Scientist: The target is a PilZ domain-containing protein from Acidobacteriota: MTMQSPANTRRWPRYPVNLPVSILLCDGPKEKHVSGLGIEISEGGMSLYAGIPLQPGDLTEIEFSQPHHARITAVVRNRTGYWFGLEFISRLLS

The starting design is an antibody Fv: VH: QVQLVQSGAELKKPGSSVKVSCKASGYTFTDYSMNWVKQAPGQGLEWIGRIDPEDGDTHYNQDFKDKATLTVDKSTNTAYMELSSLRSEDTAVYYCARIQVGYLADWGQGTLVTVSS VL: DIQMTQSPSTLSASVGDRVTITCKASENVSYFLSWYQQKPGKAPKLLIYGAILLQTGVPSRFSGSGSGTDFTLTISSLQPDDFATYYCGQQYKAPFTFGQGTKVEVK

Co-folded model of the target and the binder:
Amino acid sequence: MTMQSPANTRRWPRYPVNLPVSILLCDGPKEKHVSGLGIEISEGGMSLYAGIPLQPGDLTEIEFSQPHHARITAVVRNRTGYWFGLEFISRLLS
Amino acid sequence: QVQLVQSGAELKKPGSSVKVSCKASGYTFTDYSMNWVKQAPGQGLEWIGRIDPEDGDTHYNQDFKDKATLTVDKSTNTAYMELSSLRSEDTAVYYCARIQVGYLADWGQGTLVTVSS
Amino acid sequence: DIQMTQSPSTLSASVGDRVTITCKASENVSYFLSWYQQKPGKAPKLLIYGAILLQTGVPSRFSGSGSGTDFTLTISSLQPDDFATYYCGQQYKAPFTFGQGTKVEVK
């Protein structure tokens, strides 16, 4: 298991999860939150299922409370239907 | 590869209207909202509003809701902005811009609208 | 509405200088802050998105930092092509708003 890679490699260890998440949509005068399910998480990213209208390149904010509360901003890197691969803008550290 | 090509400069009299076009290519037009931005001479940038090309849903800056009307033509991948009841303070360069959530990724070349009596 | 305030309004610099421009938001915008470069007669060009991410094709001498309300654009070694006006913008909460601009000009 690798926590931090050298400058020329960008992979972090990935852990399967079953993690309820709240996804912020910033597209209106009020914050709108949509529920999703995180299925894989690492220090640098997450994959999740959600019914959200995000596209690759979009920014979003993900909030979850397990194992501890976190709120983190991410960029959508991949999308297949309702599956999303996200890259965290800042690393998820405990 | 993304291109936003706007219509040419317009010289208008006060009280008239103008319709600026923005033709998009190089991406799936219905996947991204089109935004419009005003830049008066020598001034900064002011967001006018956006339109979702999929269903025509709009969101206007309150300052422009009685000035600008945004529409799209999905068959030609073209967004339009109409400015009504033109006044001298409407003289500006108007940009269309393709949004990614959180940033305006690609910009048209701008359309100068001049309102003069 | 979220007010964006840039400092300085004008900056005189020489080629090779380290240039720093700041942007303050009147309320939290998280990482939803972008930086744009504009030259006379041209459209704005995206440099930085997500406060810290470099847009494809933008030289690595440009960098962004900050989150929340305080943000910085840095040019590590100013080049002749970098004399321009720079804007920060927030696309977190409509109406989307921009700083008043910072003109970087020849000393």
């Amino acid at each position: 298991m690798t926590m931090q890679s050298p400058a020329n490699t960008r992979r972090w260890p990935r852990y399967p999860v079953n993690l309820p998440v709240s996804i912020l949509l910033c597209d209106g005068p009020k914050e709108k939150h949509v529920s999703g399910l995180g299925i894989e998480i690492s220090e640098g990213g997450m994959s999740l299922y959600a019914g959200i209208p995000l596209q690759p390149g979009d920014l979003t904010e993900i909030e979850f409370s397990q194992p501890h509360h976190a709120r983190i901003t991410a960029v959508v890197r991949n999308r297949t239907g309702y599956w999303f691969g996200l890259e965290f803008i800042s690393r998820l550290l405990s | 590869q993304v291109q936003l090509v706007q219509s040419g400069a317009e010289l208008k009299k006060p009280g008239s209207s103008v319709k600026v076009s923005c033709k998009a290519s190089g991406y799936t037009f219905t996947d991204y909202s089109m935004n419009w931005v005003k830049q008066a001479p020598g001034q900064g940038l002011e967001w006018i509003g956006r339109i979702d090309p999929e269903d025509g849903d709009t969101h206007y800056n309150q300052d422009f809701k009685d000035k600008a009307t945004l529409t799209v033509d999905k068959s030609t991948n073209t967004a339009y902005m109409e400015l009504s009841s033109l006044r001298s303070e409407d003289t500006a360069v108007y940009y269309c811009a393709r949004i990614q959530v959180g940033y305006l990724a690609d910009w048209g070349q701008g359309t100068l609208v001049t309102v003069s009596s | 509405d979220i007010q964006m305030t840039q400092s300085p309004s004008t900056l005189s610099a020489s080629v090779g200088d380290r240039v720093t421009i700041t942007c303050k938001a009147s309320e939290n915008v998280s990482y939803f802050l972008s930086w744009y470069q504009q030259k006379p007669g041209k459209a704005p060009k995206l440099l930085i998105y997500g406060a810290i991410l470099l847009q494809t094709g933008v030289p690595s001498r440009f960098s962004g930092s900050g989150s929340g309300t305080d943000f910085t654009l840095t040019i590590s070694s100013l080049q002749p092509d970098d004399f321009a006006t720079y804007y920060c913008g927030q696309q977190y909460k409509a109406p989307f708003t921009f700083g008043q601009g910072t003109k970087v000009e020849v000393k």

How does it sit?

Colleague: Heavy CDR-H3 lies along target G57 to L59, CDR-H2 meets the target's D27 to P29 loop, and the light chain covers target C26, E61, T73 and I89. Numbering is sequential along each chain, and residues not marked heavy or light are the target's. All structures and effects on binding here come from computation rather than experiment.

Scientist: What does the first round, heavy R50Y + heavy V101I, do?

Colleague: It is expected to bind about as well as the start, which remains the template, our best design so far. Heavy 50 trades a salt bridge with D27 for a hydrogen bond, while heavy 101 keeps its backbone bonds to D58 and L59.

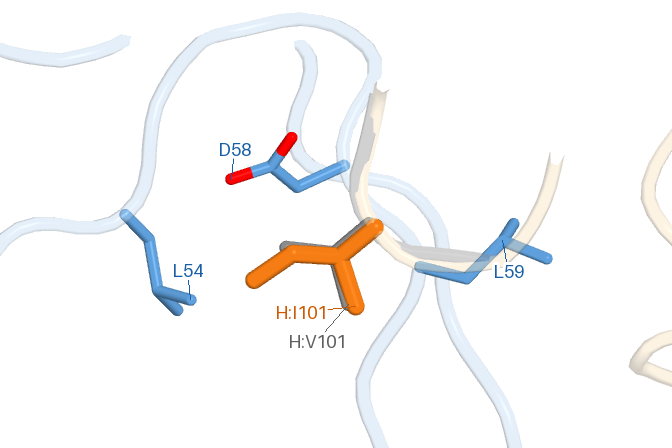
Heavy V101I near target L54, D58 and L59, with the old side chain gray, the new one orange and the target blue. In every panel, a dashed line is a polar contact in that particular model; only those that persist from model to model count as bonds in the text.

Scientist: And heavy G102I + light L53I?

Colleague: A much weaker binder is expected, with no reliable placement on the target. Heavy G102 only grazes L59, and light L53 rests on I89. Isoleucine may crowd the glycine's spot, but either mutation could be responsible.

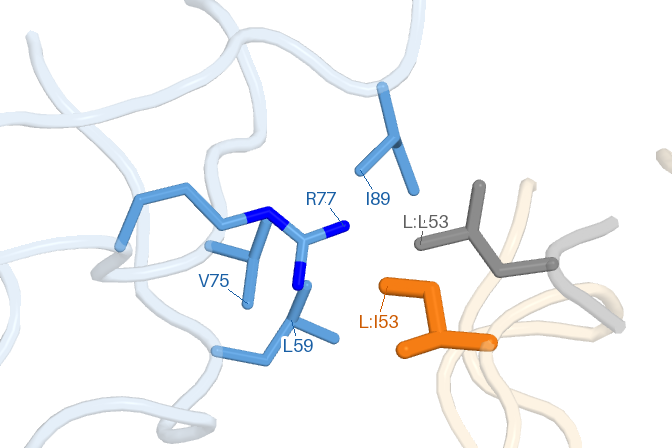
Light L53I with target L59, V75, R77 and I89.

Scientist: How about heavy Y103V + light Y92N?

Colleague: This too is expected to be a far weaker binder, and its position is uncertain. In the template, heavy Y103 hydrogen-bonds to the G57 backbone and covers L59, while light Y92 touches C26. Smaller side chains probably cannot replace both rings.

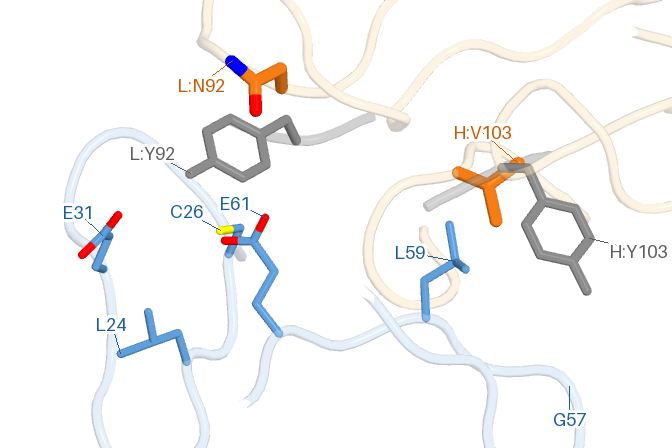
Heavy Y103V + light Y92N with target C26, G57 and L59.

Scientist: What about heavy R50Q + light K93V?

Colleague: Predicted binding hardly moves, so the template stays. Heavy Q50 only brushes D27, suggesting that the salt bridge is dispensable. Neither residue at light 93 holds a lasting contact.

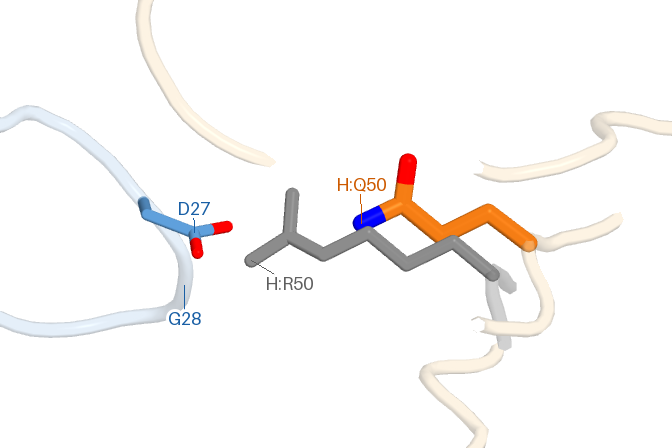
Heavy R50Q beside target D27 and G28.

Scientist: Next is heavy R50I + heavy V101I + light V29I.

Colleague: That is expected to be a stronger binder and becomes the template. Heavy I50 gives up the salt bridge to rest on G28 and P29. Heavy I101 extends to L25 and D27, and light F32 gains T73, though light 29 stays off the target. Closer nonpolar packing may explain the gain, but heavy V101I brought no clear benefit in the first round's pairing.

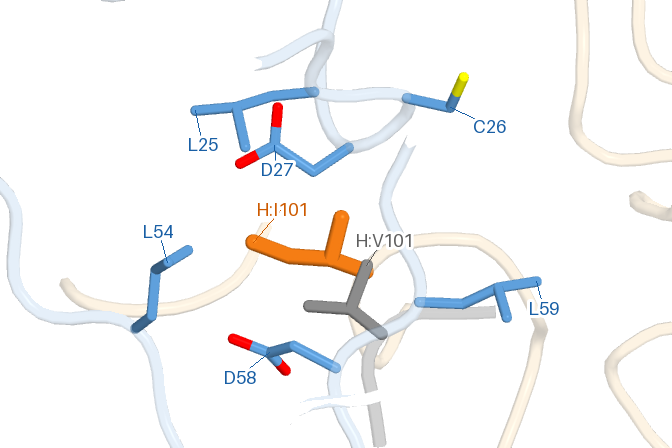
Heavy V101I among target L25, D27, D58 and L59.

Scientist: What comes of heavy S33K + light L53F?

Colleague: Expected binding is about level, and neither is kept. Heavy K33 adds a salt bridge to D27, and light F53 covers V75 and I89 as leucine does, but light F32 loses T73.

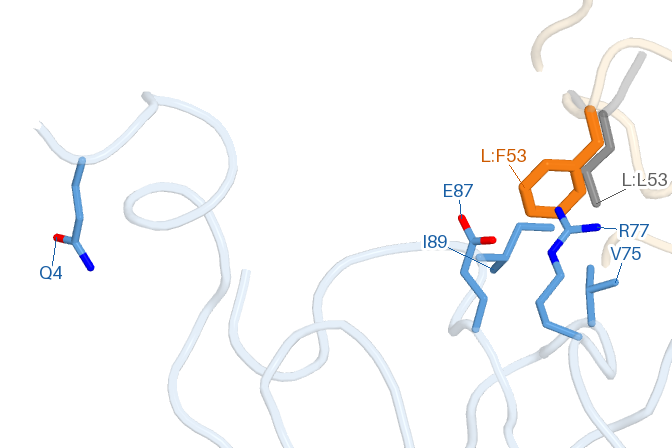
Light L53F near target V75 and I89.

Scientist: And heavy D57S + heavy T58K?

Colleague: Again, little change is predicted. Heavy 57 loses its salt bridge to K30 and most of its contact with P29, which heavy 58 skims either way. That charge pair appears to contribute little.

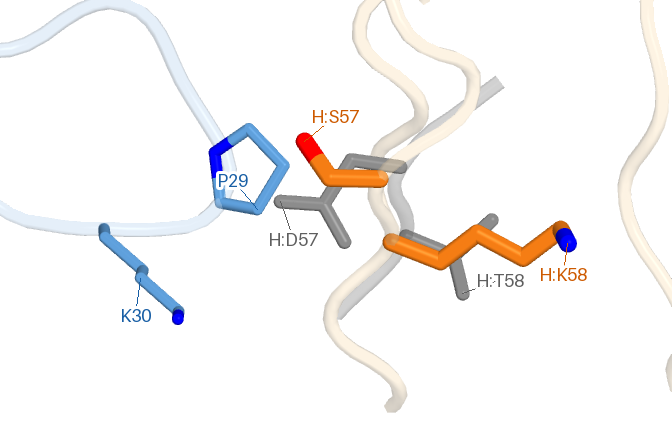
Heavy D57S + heavy T58K beside target P29 and K30.

Scientist: What happens with heavy D57W + light Y49D + light I52A?

Colleague: The result is expected to be a much weaker binder. Heavy W57 keeps P29 but loses K30. Light A52 no longer reaches I89, and light D49, in the framework, gives up the tyrosine's faint contacts with G57, V75 and R77. Thinner light-chain packing may outweigh a new bond from light Y92 to E61.

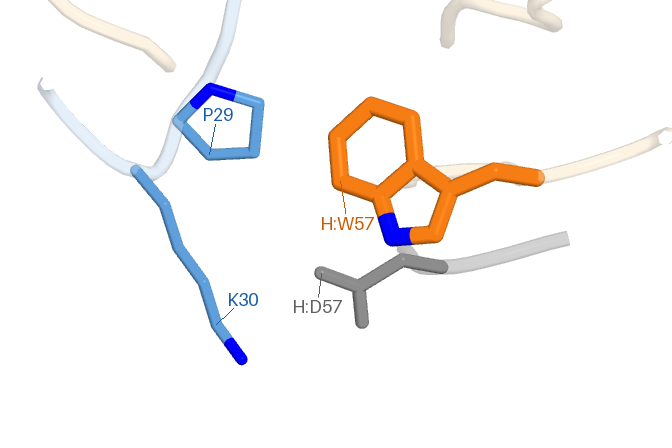
Heavy D57W with target P29 and K30.

Scientist: How does heavy D57P + light Y31K fare?

Colleague: It is expected to be a weaker binder. Heavy P57 lets go of P29 and K30, while light K31 keeps T73 and I89 and adds S90. Proline may distort the loop, or lysine may cover I89 less well than a ring.

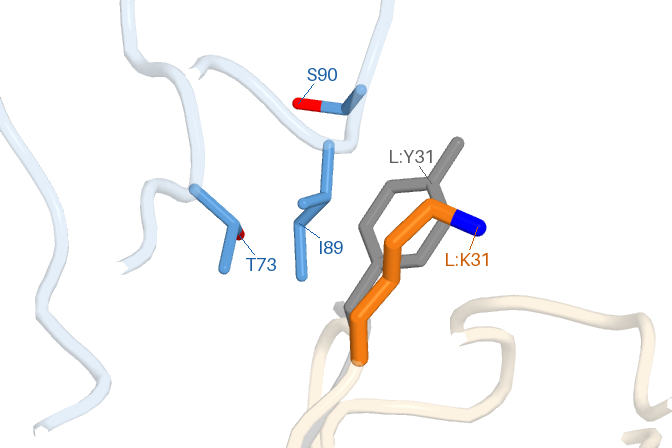
Light Y31K with target T73, I89 and S90.

Scientist: And heavy I101W + light Y31N?

Colleague: Expect a far weaker binder, despite extra contacts. Heavy W101 adds C26, L54 and a hydrogen bond to D27, and light N31 adds one to T73. The contacts don't explain the drop; tryptophan may simply be too bulky.

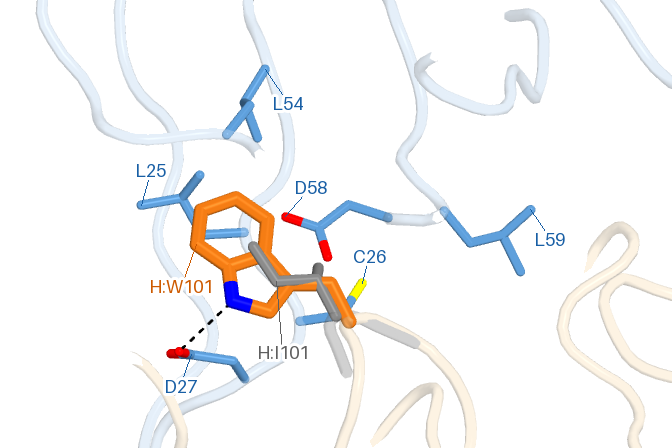
Heavy I101W among target C26, D27, L54 and L59.

Scientist: What about heavy I99G + light A94G?

Colleague: This pair is expected to make a stronger binder, so it enters the template. Heavy 99 loses D27, but light G94 forms a backbone-to-backbone hydrogen bond with P29. Heavy I101 gains C26, light F96 gains G28, and light Y92 bonds to E61. Trimming side chains perhaps lets the target's loop settle closer.

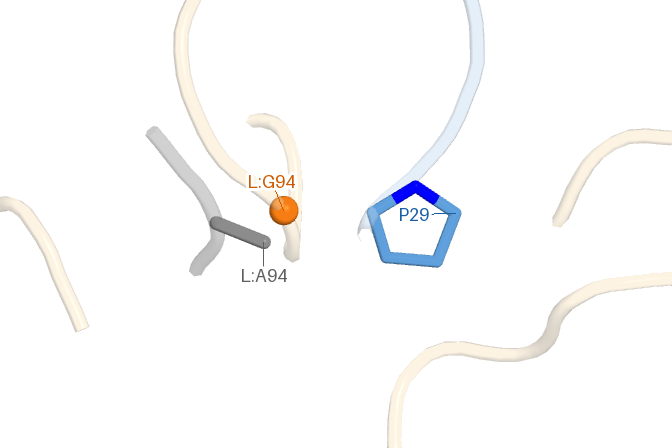
Light A94G beside target P29.

Scientist: Then light G50L + light Y92Q?

Colleague: A much weaker binder is predicted, without a dependable binding position. The template's light Y92 lies against L24 and C26 and bonds to E61 and R71, a combination glutamine may not manage. Leucine could also be cramped where light G50 grazes L59 and I89.

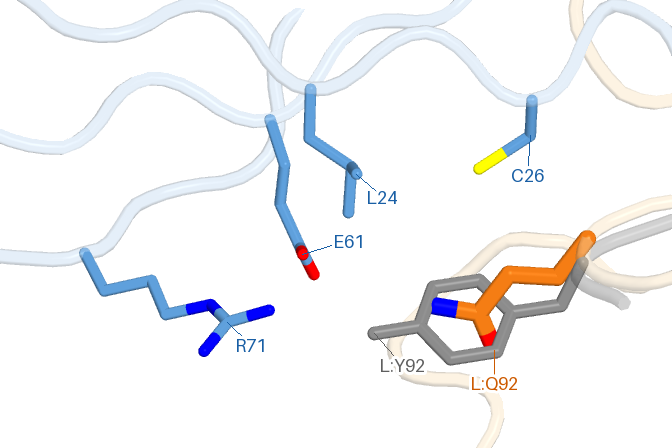
Light Y92Q laid onto the earlier design's pose, with target L24, C26, E61 and R71.

Scientist: What does heavy I50R + light Q91K give?

Colleague: An expected stronger binder, and the new template. Both old residues make only glancing contact. Now light K91 bonds to the C26 and G28 backbone and lies against D27, whose backbone the restored heavy R50 engages. Heavy Y32 also bonds to the P56 backbone, though a few other contacts lapse. Long, positive hydrogen-bond donors plausibly suit this loop's carbonyls.

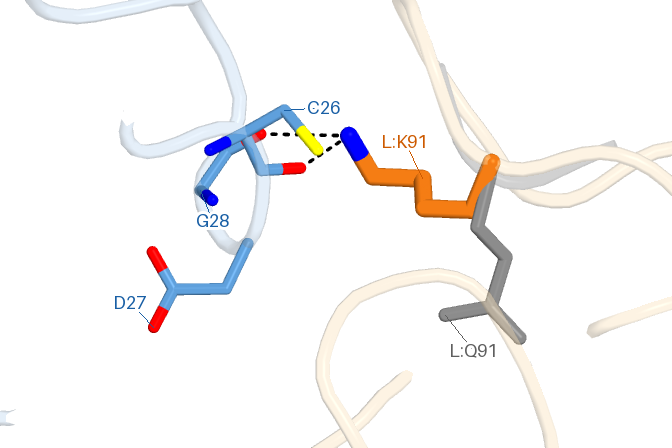
Light Q91K with target C26, D27 and G28.

Scientist: And heavy I101T + light I52K?

Colleague: Predicted strength is much the same, so neither carries forward. Heavy T101 loses D27 but keeps the backbone bonds to D58 and L59. Light K52 still rests on I89 and adds a bond to its backbone.

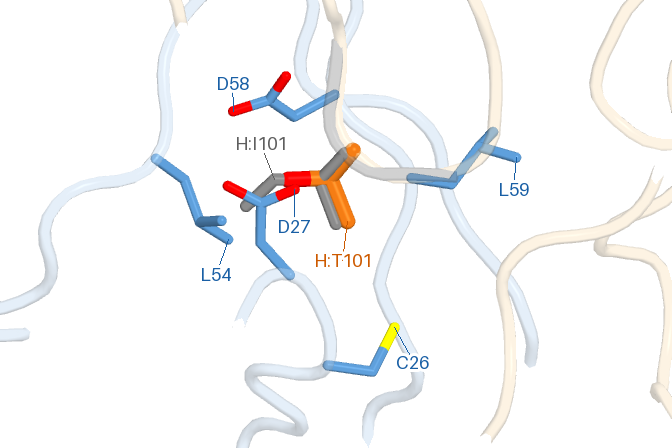
Heavy I101T near target D27, D58 and L59.

Scientist: How about light G50N + light Y92D?

Colleague: It is expected to be a far weaker binder, and no trustworthy arrangement emerges. Aspartate removes the ring lying on L24 and may repel E61, while asparagine adds bulk near L59 and I89.

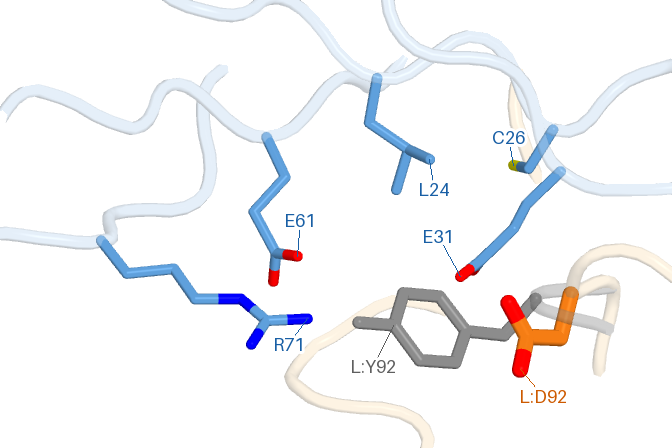
Light Y92D laid onto the earlier design's pose, with target L24, C26 and E61.

Scientist: What about heavy D31Y + light K93S?

Colleague: The prediction is essentially unchanged, and so is the template. Heavy 31 touches Q55 either way. Light S93 gains a hydrogen bond to E31, while light F32 loses T73.

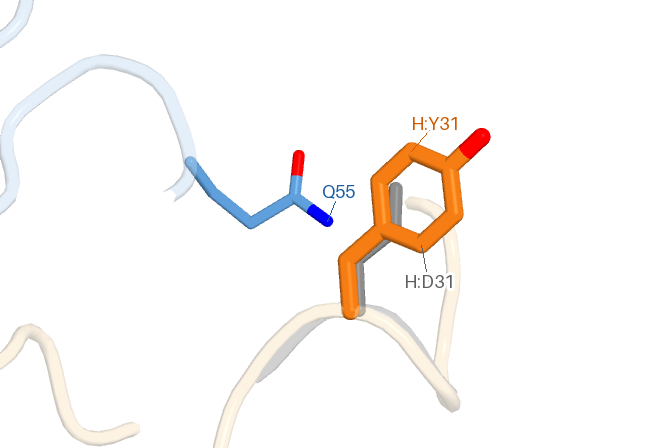
Heavy D31Y beside target Q55.

Scientist: And light Y49N + light G50T?

Colleague: That variant is expected to be a much weaker binder. Light 49 loses its hydrogen bond to R77. Light T50 presses on L59 and I89, possibly displacing its neighbors, since heavy Y103 stops packing against G57 and light F32 against T73.

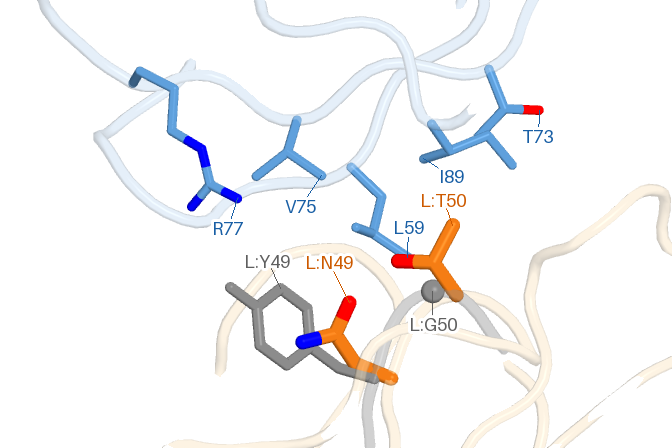
Light Y49N + light G50T with target L59, T73, R77 and I89.

Scientist: Which design comes out best overall?

Colleague: The template carrying heavy I99G + heavy V101I + light V29I + light Q91K + light A94G. It has a confidently modelled interface and is expected to be a much stronger binder than the start: VH: QVQLVQSGAELKKPGSSVKVSCKASGYTFTDYSMNWVKQAPGQGLEWIGRIDPEDGDTHYNQDFKDKATLTVDKSTNTAYMELSSLRSEDTAVYYCARGQIGYLADWGQGTLVTVSS VL: DIQMTQSPSTLSASVGDRVTITCKASENISYFLSWYQQKPGKAPKLLIYGAILLQTGVPSRFSGSGSGTDFTLTISSLQPDDFATYYCGQKYKGPFTFGQGTKVEVK

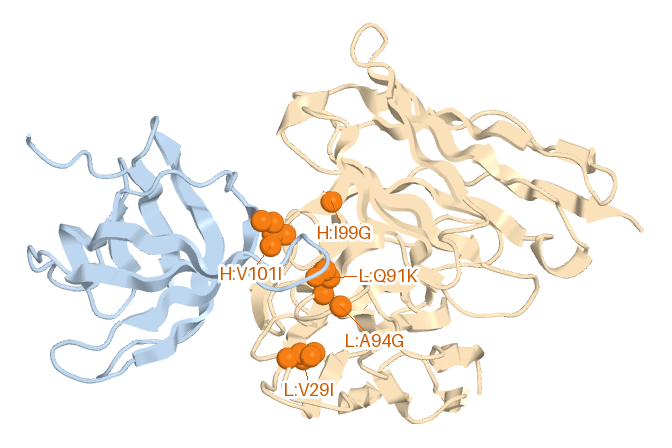
The final complex, target pale blue and binder pale orange, with side chains that differ from the start as orange spheres.

Scientist: So what does this target want?

Colleague: The predictions favor engaging its backbone. Along P56 to L59, that means heavy Y32, Q100 and Y103, plus a modest branched residue at heavy 101. At C26 to G28, they favor light K91 and heavy R50 as donors, with glycines at heavy 99 and light 94. Light Y31, F32 and Y92 supply rings over I89, L59 and L24, light Y49 reaches R77, and light 52 and 53 offer sizable side chains to I89.

They argue against enlarging light G50 or heavy G102, putting tryptophan at heavy 101, or replacing the tyrosines at heavy 103 and light 31, 49 and 92. These mutations never come singly, so each warning is an inference. Salt bridges to D27 or K30 seem to matter less than a close fit.